# Antibody Fv variants against an Actinomycetes carrier domain-containing protein

Target sequence: MARQILGEISGRAADSIIASTRLSDLGLDSLGRLTLAVLLEERTGRPIPDHELLSVQTVDDLERLLTSSERSA

Starting Fv: VH: QITLKESGPTLVKPTQTLTLTCTFSGFSLDTLVRAISWIRQPPGKALEWLASINYNDNTVNNPSLKSRLTVTKDTSKNQVVLTMTNMDPVDTATYYCARSFSLNGKYQIFEVWGQGTLVTVSS VL: DIQMTQSPSSLSTSVGDRVTITCRASQGISLFLAWYQQKPGKAPKLLIYAAKYLESGVASRFSGSGSGTDFTFTISSLQPEDVATYFCQQNRKLPFTFGQGTKLEIK

Predicted starting complex, target first:
Amino acid sequence: MARQILGEISGRAADSIIASTRLSDLGLDSLGRLTLAVLLEERTGRPIPDHELLSVQTVDDLERLLTSSERSA
Amino acid sequence: QITLKESGPTLVKPTQTLTLTCTFSGFSLDTLVRAISWIRQPPGKALEWLASINYNDNTVNNPSLKSRLTVTKDTSKNQVVLTMTNMDPVDTATYYCARSFSLNGKYQIFEVWGQGTLVTVSS
Amino acid sequence: DIQMTQSPSSLSTSVGDRVTITCRASQGISLFLAWYQQKPGKAPKLLIYAAKYLESGVASRFSGSGSGTDFTFTISSLQPEDVATYFCQQNRKLPFTFGQGTKLEIK
Repeated sequence: MARQILGEISGRAADSIIASTRLSDLGLDSLGRLTLAVLLEERTGRPIPDHELLSVQTVDDLERLLTSSERSA
Repeated sequence: QITLKESGPTLVKPTQTLTLTCTFSGFSLDTLVRAISWIRQPPGKALEWLASINYNDNTVNNPSLKSRLTVTKDTSKNQVVLTMTNMDPVDTATYYCARSFSLNGKYQIFEVWGQGTLVTVSS
Repeated sequence: DIQMTQSPSSLSTSVGDRVTITCRASQGISLFLAWYQQKPGKAPKLLIYAAKYLESGVASRFSGSGSGTDFTFTISSLQPEDVATYFCQQNRKLPFTFGQGTKLEIK
């Protein structure tokens, strides 16, 4: 679950992270997002394409991307 | 523009306590993915990570130096302070502070570095 | 602690040449490796993170590859301004450790 992982790495309560929360508000720039992608791949075993992750802006966008990746596997 | 600058004494006697201040600008310590890290480089030797601190005052220290290091911050002044006790000539090094990206203290990528300050420990 | 071993320790080559520097970790670090450039008298500068991603503003002639224990840093065509010492750093496991550096010079 993306919000749980984002809560763990950002130190925010998971319930304060909502679908409209912007990744930039969590401090995640390109370096942060690509580093997050490596962590997510390690935990889930499924790669996230860099160009897709760099284009997401909100938690909702990230959750949709992770759900799509899981189904296509 | 992100900048960091180290300040403090350049000469310290053995057994004394070193206090260095990192003054930074162009960003705030306002998320837990952002930290200030201290790294040193003895002359002619590899860089050595010392400690990192995030905005919640959570710190991570190099275990080999844990008993000697204290890191504190004053976010109102954009400053982080390193204190290192019982200095020895082997601690002579250039000391850097850096803004780092951190995943809950477990990963540190040192994004932007200060210019560094040489600290010499000599009788 | 995870030891980071770089090869070679120094390298002298010509402008326009391809430069390859390797870094080996004593334990698996996945992709959690960064490369830094340090010019004489200057602070280190981040070039590459997560083994392969270029930091913003870094020239495309720099690249990184590898995973696990064996990593490679490449300059596709050496430029005069690339004279520096290059360091790898693992950020997988405490304490975060650096390679001993590779000093790059131009003939």

The site on the target, a carrier domain-containing protein from Actinomycetes, was mostly helical. Target I9, L31, L34, L36, V38 and L39 gave it a hydrophobic surface, next to a loop running from G27 to D29. Acidic target residues included D29, E41, E42 and D50.

Antibody residues are marked VH or VL, and numbering is sequential along each chain. All structures and effects described here were computed, with each variant judged at its modelled interface, and none was measured.

## VH L103R

With VH L103R in CDR-H3, predicted binding was much weaker than for the starting Fv. The leucine had rested against target I9, whereas the arginine variant could not be placed reliably on the target. A charged side chain probably suited this hydrophobic spot poorly. The starting Fv remained the working design.

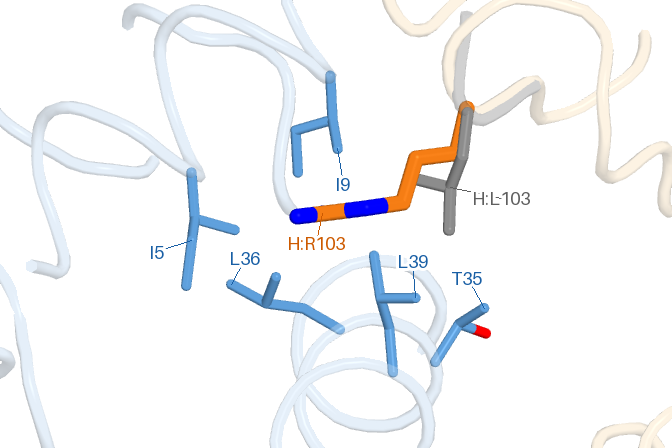
VH L103R is overlaid on the earlier pose near target I9, T35, L36 and L39, with the old side chain gray, the new one orange and target residues blue. These views use one predicted model apiece and draw its polar contacts as dashes; the discussion ignores those that don't recur across predictions.

## VH Y55S and VH F101T

Combining VH Y55S with VH F101T made the modelled interaction weaker. VH Y55 had made no consistent contact, but VH F101 had lain across target L28, L31, G32 and T35. The variant had no dependable pose and was set aside. Losing the phenylalanine ring was a plausible cause, although the mutations were not tested separately.

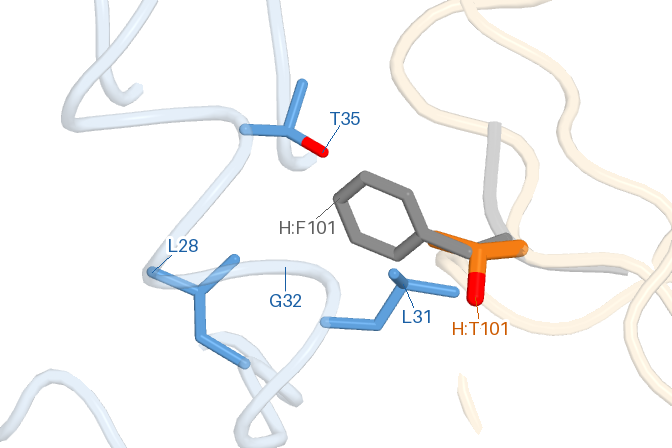
VH F101T is shown with target L28, L31, G32 and T35.

## VH L103F and VL L31K

When VH L103F was paired with VL L31K, the modelled interface improved. At VH 103, leucine had reached only target I9, while phenylalanine also met T35, L36 and L39. At VL 31, lysine kept the contact with target V38 and added a salt bridge to E41.

Elsewhere, VH R34 gained a hydrogen bond to the target G27 backbone and a salt bridge to target D29, and VH T31 lost touch with target L26. Broader hydrophobic coverage and better charge pairing may both have helped. Both mutations entered the working design.

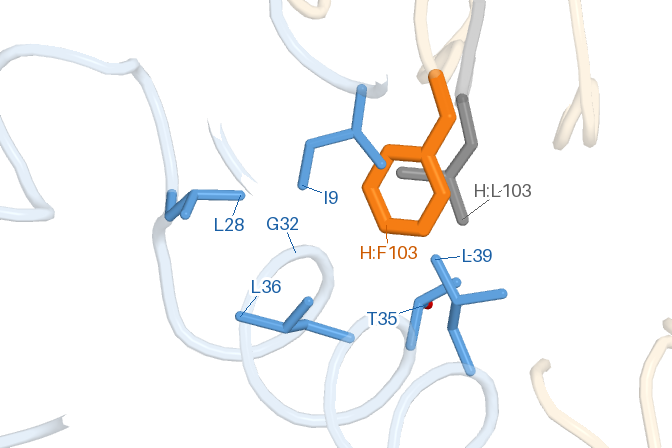
VH L103F is shown among target I9, L28, G32, T35, L36 and L39.

## VH R34T and VH F103K

VH R34T together with VH F103K left predicted binding far weaker, and neither was kept. The pair removed the arginine that had engaged target G27 and D29 and the ring that had covered target I9, T35, L36 and L39. No trustworthy pose emerged. Either loss could have been responsible, as could the charge introduced beside a hydrophobic patch.

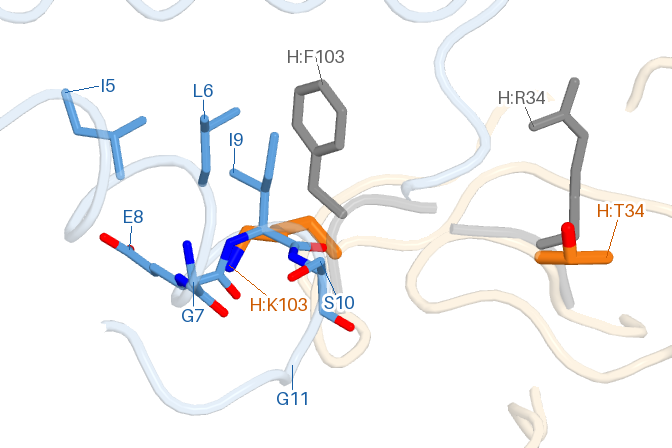
VH F103K and VH R34T are overlaid on the earlier pose, with target I5 through G11 drawn.

## VL K31M

The VL K31M variant had weaker predicted binding than the working design. Lysine had leaned on target V38 and paired with E41, but methionine only grazed V38 and could form no salt bridge. Length alone did not seem to be enough here, and lysine stayed.

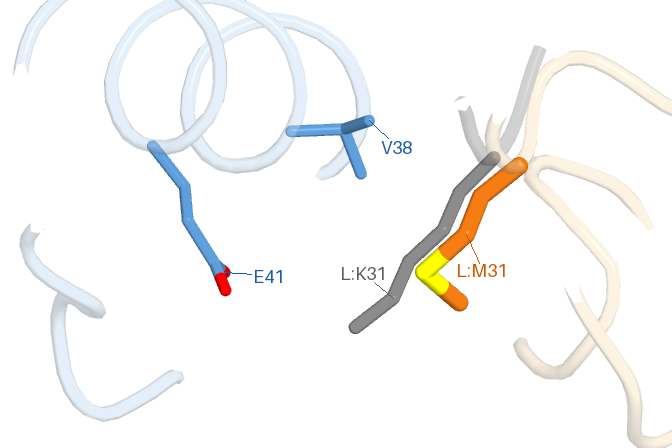
VL K31M is shown beside target V38 and E41.

## VL K31V

With VL K31V, the modelled interface deteriorated. Valine preserved the contact with target V38 but gave up the salt bridge to E41. VH R34 also lost its links to target G27 and D29, and a new hydrogen bond from VL S30 to target E42 apparently did not compensate. The working design was unchanged.

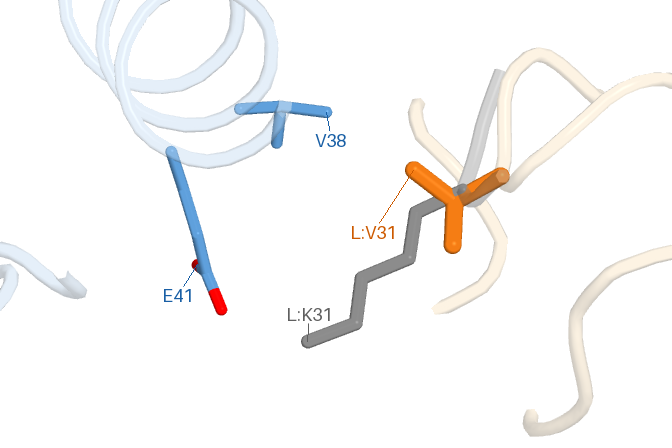
VL K31V is shown beside target V38 and E41.

## VL K31D and VL Y49G

Under VL K31D and VL Y49G, the modelled interaction got much weaker, so the pair was dropped. Aspartate put a negative charge where lysine had paired with target E41, and glycine removed a framework side chain that had covered target L31 and L34. Repulsion and lost packing were both plausible, but the pose was too uncertain to show either.

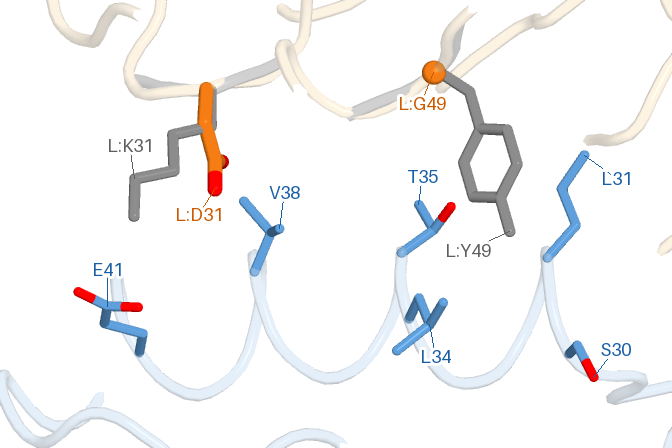
VL Y49G and VL K31D are overlaid on the earlier pose near target L31, L34, V38 and E41.

## VH E111Q

VH E111Q weakened predicted binding. In the starting Fv, this glutamate had sat close to the like charge of target D29, so neutralizing it might have been expected to help. Glutamine made contact with target L31, but VH R34 lost its hydrogen bond to target G27 and its salt bridge to D29. The glutamate, which was retained, may have helped to position that arginine.

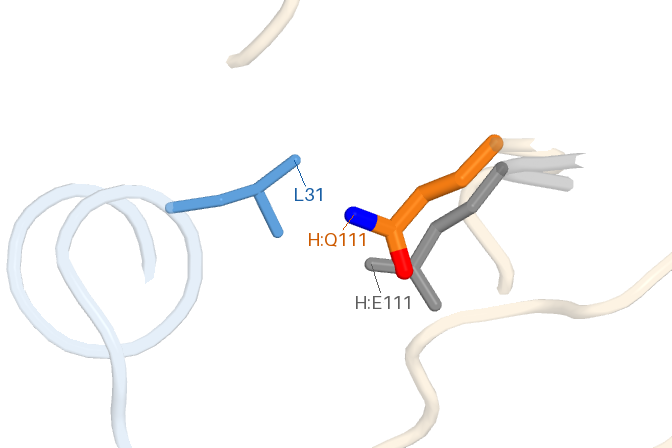
VH E111Q is shown next to target L31.

## VL Y49L

After VL Y49L, the modelled interface deteriorated sharply. Leucine still touched target L31 and L34, as tyrosine had, so the local contacts did not explain the size of the effect. In the other chain, VH N104 lost its hydrogen bond to the target E8 backbone and its contact with I9, perhaps reflecting a shift in how the Fv sat. Tyrosine was kept.

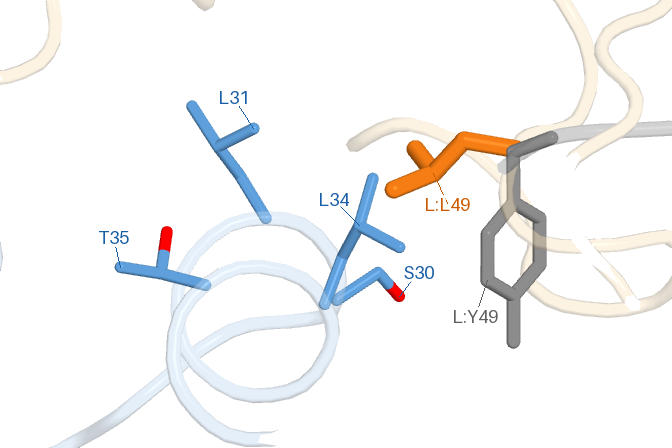
VL Y49L is shown with target S30, L31, L34 and T35.

## VH R34G and VL S30K

The variant carrying VH R34G and VL S30K was predicted to bind far more weakly. VL S30 had only brushed target V38 and E42, and lysine there formed a salt bridge with E42. However, neighbouring VL K31 lost its bridge to target E41, and glycine at VH 34 gave up the links to target G27 and D29.

VH N104 also disengaged from target E8 and I9, while VH L32 picked up target L26. The losses appeared to outweigh the gains, and neither mutation went forward.

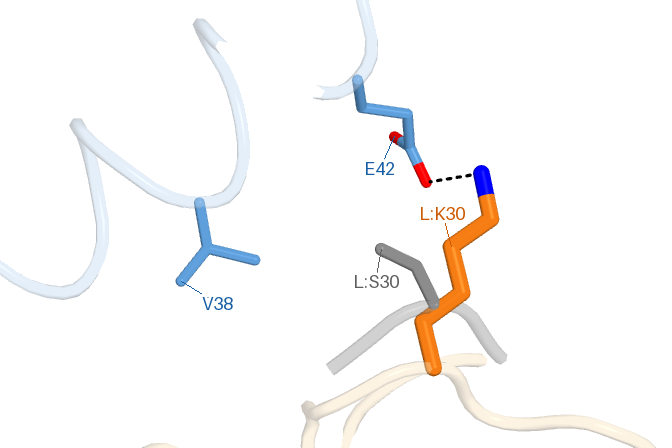
VL S30K is shown beside target V38 and E42.

## VL F32Y and VL Y49N

VL F32Y combined with VL Y49N gave a much weaker modelled interaction and was not adopted. VL F32 had rested on target V38 and L39, and VL Y49 on target L31 and L34. Both mutations made hydrophobic contact positions more polar, which may have been costly, but the variant could not be positioned well enough to read its contacts.

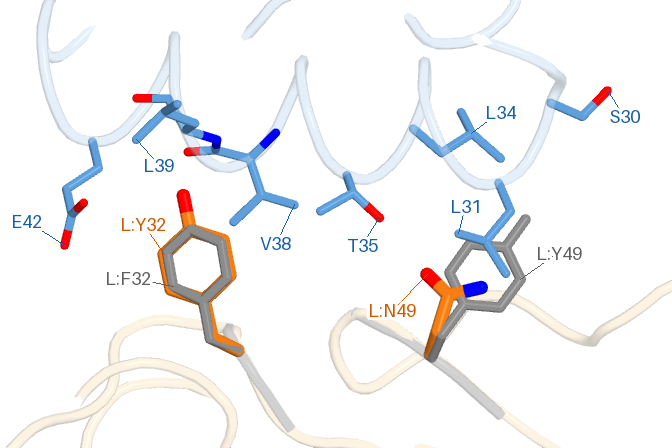
VL F32Y and VL Y49N are overlaid on the earlier pose near target L31, L34, V38 and L39.

## VH S100A

With VH S100A, predicted binding was stronger. Neither serine nor alanine touched the target consistently. Elsewhere, VL R92 gained packing against target E42, and VH N104 lost its hydrogen bond to the target E8 backbone. These contacts did not clearly explain the gain, though an indirect effect on the shape of CDR-H3 was possible. Alanine joined the working design.

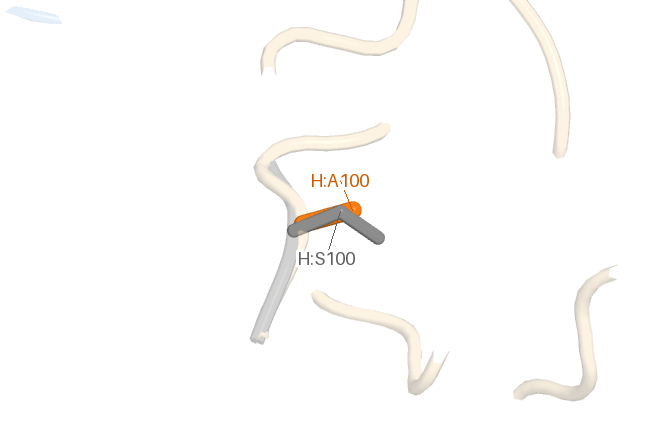
VH S100A is shown with no target residue close enough to be drawn.

## VH V33N

VH V33N in CDR-H1 made the modelled interaction stronger. Valine had simply rested against target G27, whereas asparagine hydrogen-bonded to the backbone of both L26 and G27. Glycine leaves the main chain accessible, which probably made an amide a good partner here.

VH L32 exchanged target S10 for L26 and G27, VH F103 exchanged target L39 for G32, and VH R34 lost its own hydrogen bond to target G27. The mutation was carried forward.

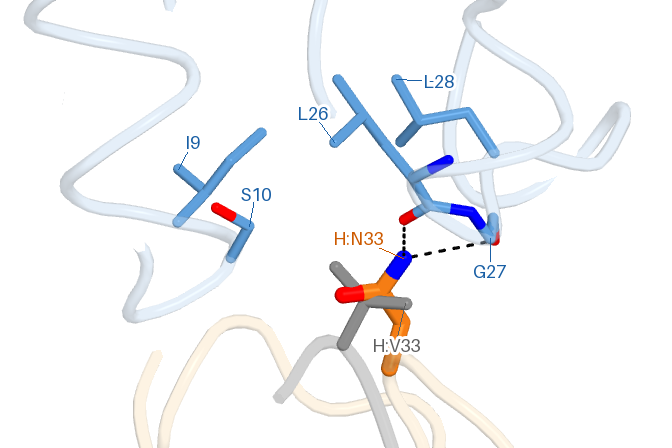
VH V33N is shown with target I9, S10, L26, G27 and L28.

## VH N104I and VL F32N

When VH N104I and VL F32N were introduced together, the modelled interface deteriorated greatly. VH N104 had shared a main-chain hydrogen bond with target I9, and isoleucine lay against target S10 instead. VL F32 had covered target V38 and L39, while asparagine only skimmed target E42.

Contacts from VH F103 to target G32 and from VL S30 to target E42 also disappeared. The cost could not be divided between the mutations, and both were discarded.

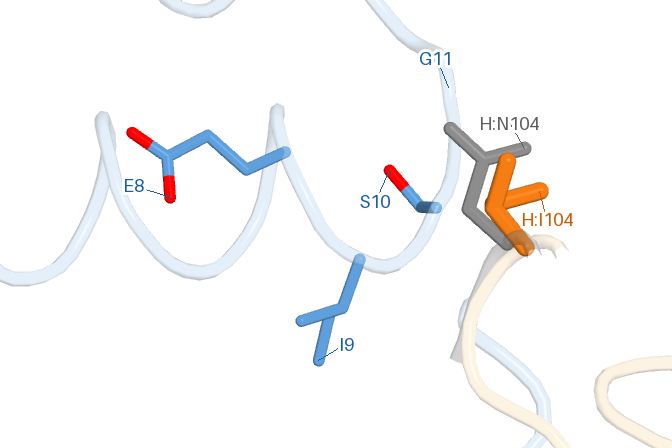
VH N104I is shown with target E8, I9, S10 and G11.

## VH Y107V and VL Y49P

For VH Y107V with VL Y49P, predicted binding was weaker. VH Y107 had sat against target L39, but valine made only glancing contact with target T35. Proline at VL 49 still met target L31 and L34.

New contacts linked VH N104 to the target E8 backbone, VL K31 to target E41 and VL A50 to target L34. These may have softened the loss of the aromatic rings, but the working design kept both tyrosines.

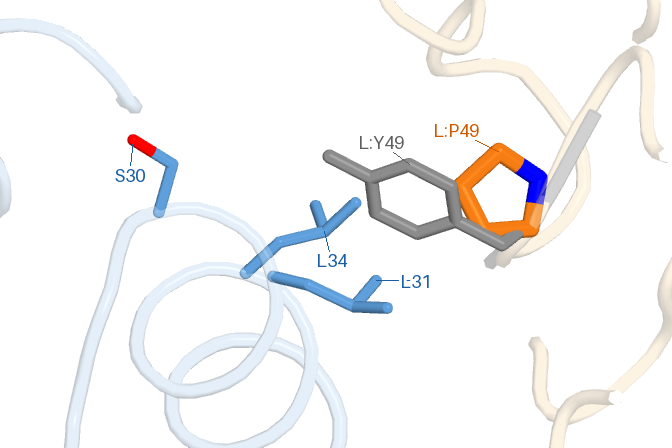
VL Y49P is shown with target S30, L31 and L34.

## VH F103N

With VH F103N, the modelled interaction got far weaker. Phenylalanine had spanned target I9, L28, G32, T35 and L36, of which asparagine retained only I9. VH N104 gained a contact with target G11, and VL S30 lost its contact with target E42. This single mutation supported the idea that the patch favored a large hydrophobic side chain, and phenylalanine stayed.

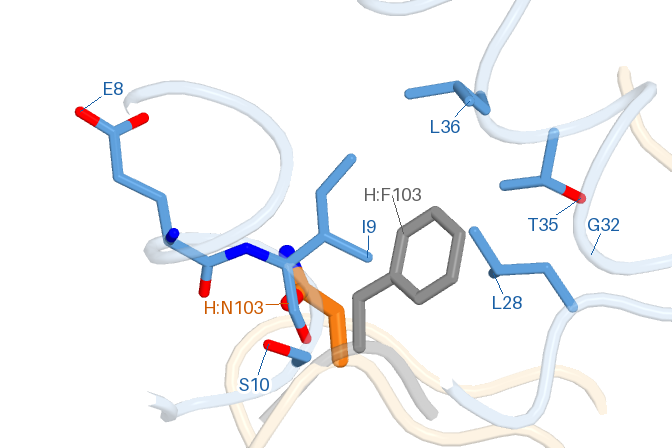
VH F103N is shown among target I9, L28, G32, T35 and L36.

## VL K31L

VL K31L, a return to the starting residue, weakened predicted binding. Leucine kept the contact with target V38, and the only interaction lost was the salt bridge to E41. Taken with the methionine and valine variants, this suggested that the lysine's charge contributed in its own right. Lysine remained in the working design.

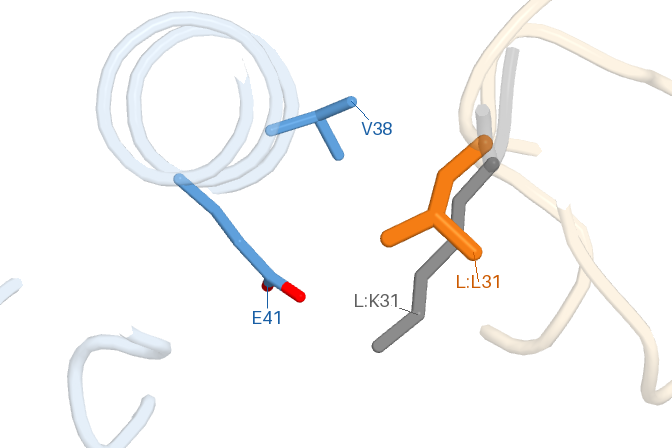
VL K31L is shown beside target V38 and E41.

## VH N33T and VH I109F

VH N33T together with VH I109F left predicted binding about the same. Threonine touched target G27 and kept the hydrogen bond to its backbone, but lost the one to L26. At VH 109, isoleucine had hardly reached target L31 and T35, while phenylalanine settled against L31.

VH N104 gained contacts with target E8 and I9, VH L32 traded target G27 for R12, and VH F103 lost target G32. The mutations may have offset each other or each been neutral, and neither was adopted.

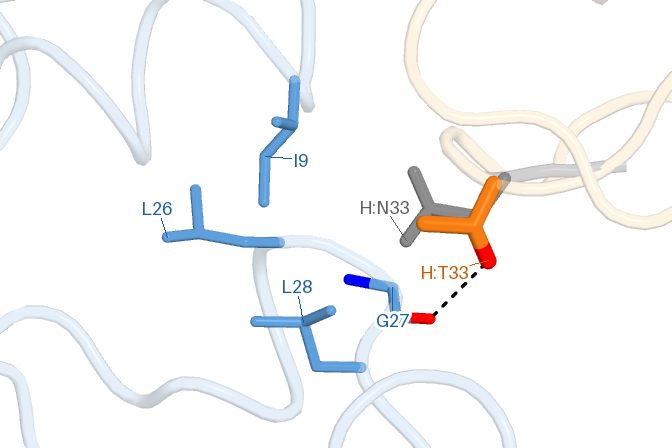
VH N33T is shown with target I9, L26, G27 and L28.

## VH V33N, VH S100A, VH L103F and VL L31K combined

Best design of the series: VH: QITLKESGPTLVKPTQTLTLTCTFSGFSLDTLNRAISWIRQPPGKALEWLASINYNDNTVNNPSLKSRLTVTKDTSKNQVVLTMTNMDPVDTATYYCARAFSFNGKYQIFEVWGQGTLVTVSS VL: DIQMTQSPSSLSTSVGDRVTITCRASQGISKFLAWYQQKPGKAPKLLIYAAKYLESGVASRFSGSGSGTDFTFTISSLQPEDVATYFCQQNRKLPFTFGQGTKLEIK

With these four mutations, predicted binding was far stronger than for the starting Fv, and the interface was modelled with confidence.

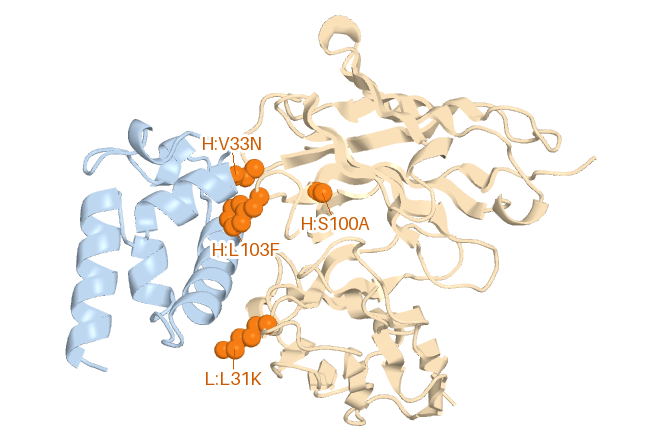
The whole final complex is shown with the target pale blue, the Fv pale orange and the side chains that differ from the start as orange spheres.

## What the predictions favored

The predictions favored aromatic side chains over the target's hydrophobic surface. VH F101 and VH F103 together covered target I9, L28, L31, G32, T35 and L36. VH Y107 and VL F32 met the target around V38 and L39, VL Y49 lay on target L31 and L34, and VL Y53 touched target L34 while hydrogen-bonding to D50.

Around that core, the models favored positive residues facing acids: VH R34 with target D29, VL K31 with target E41 and VL R92 with target E42. They also preferred a hydrogen-bonding side chain at VH 33, facing the backbone of target L26 and G27, and alanine over serine at VH 100.

The predictions argued against charged or small polar residues at VH 103, uncharged replacements for VL K31, and glutamine in place of VH E111. Every variant that replaced VL Y49, VL F32, VH R34, VH F101, VH N104 or VH Y107 also had weaker predicted binding, although among these only VL Y49 was changed on its own.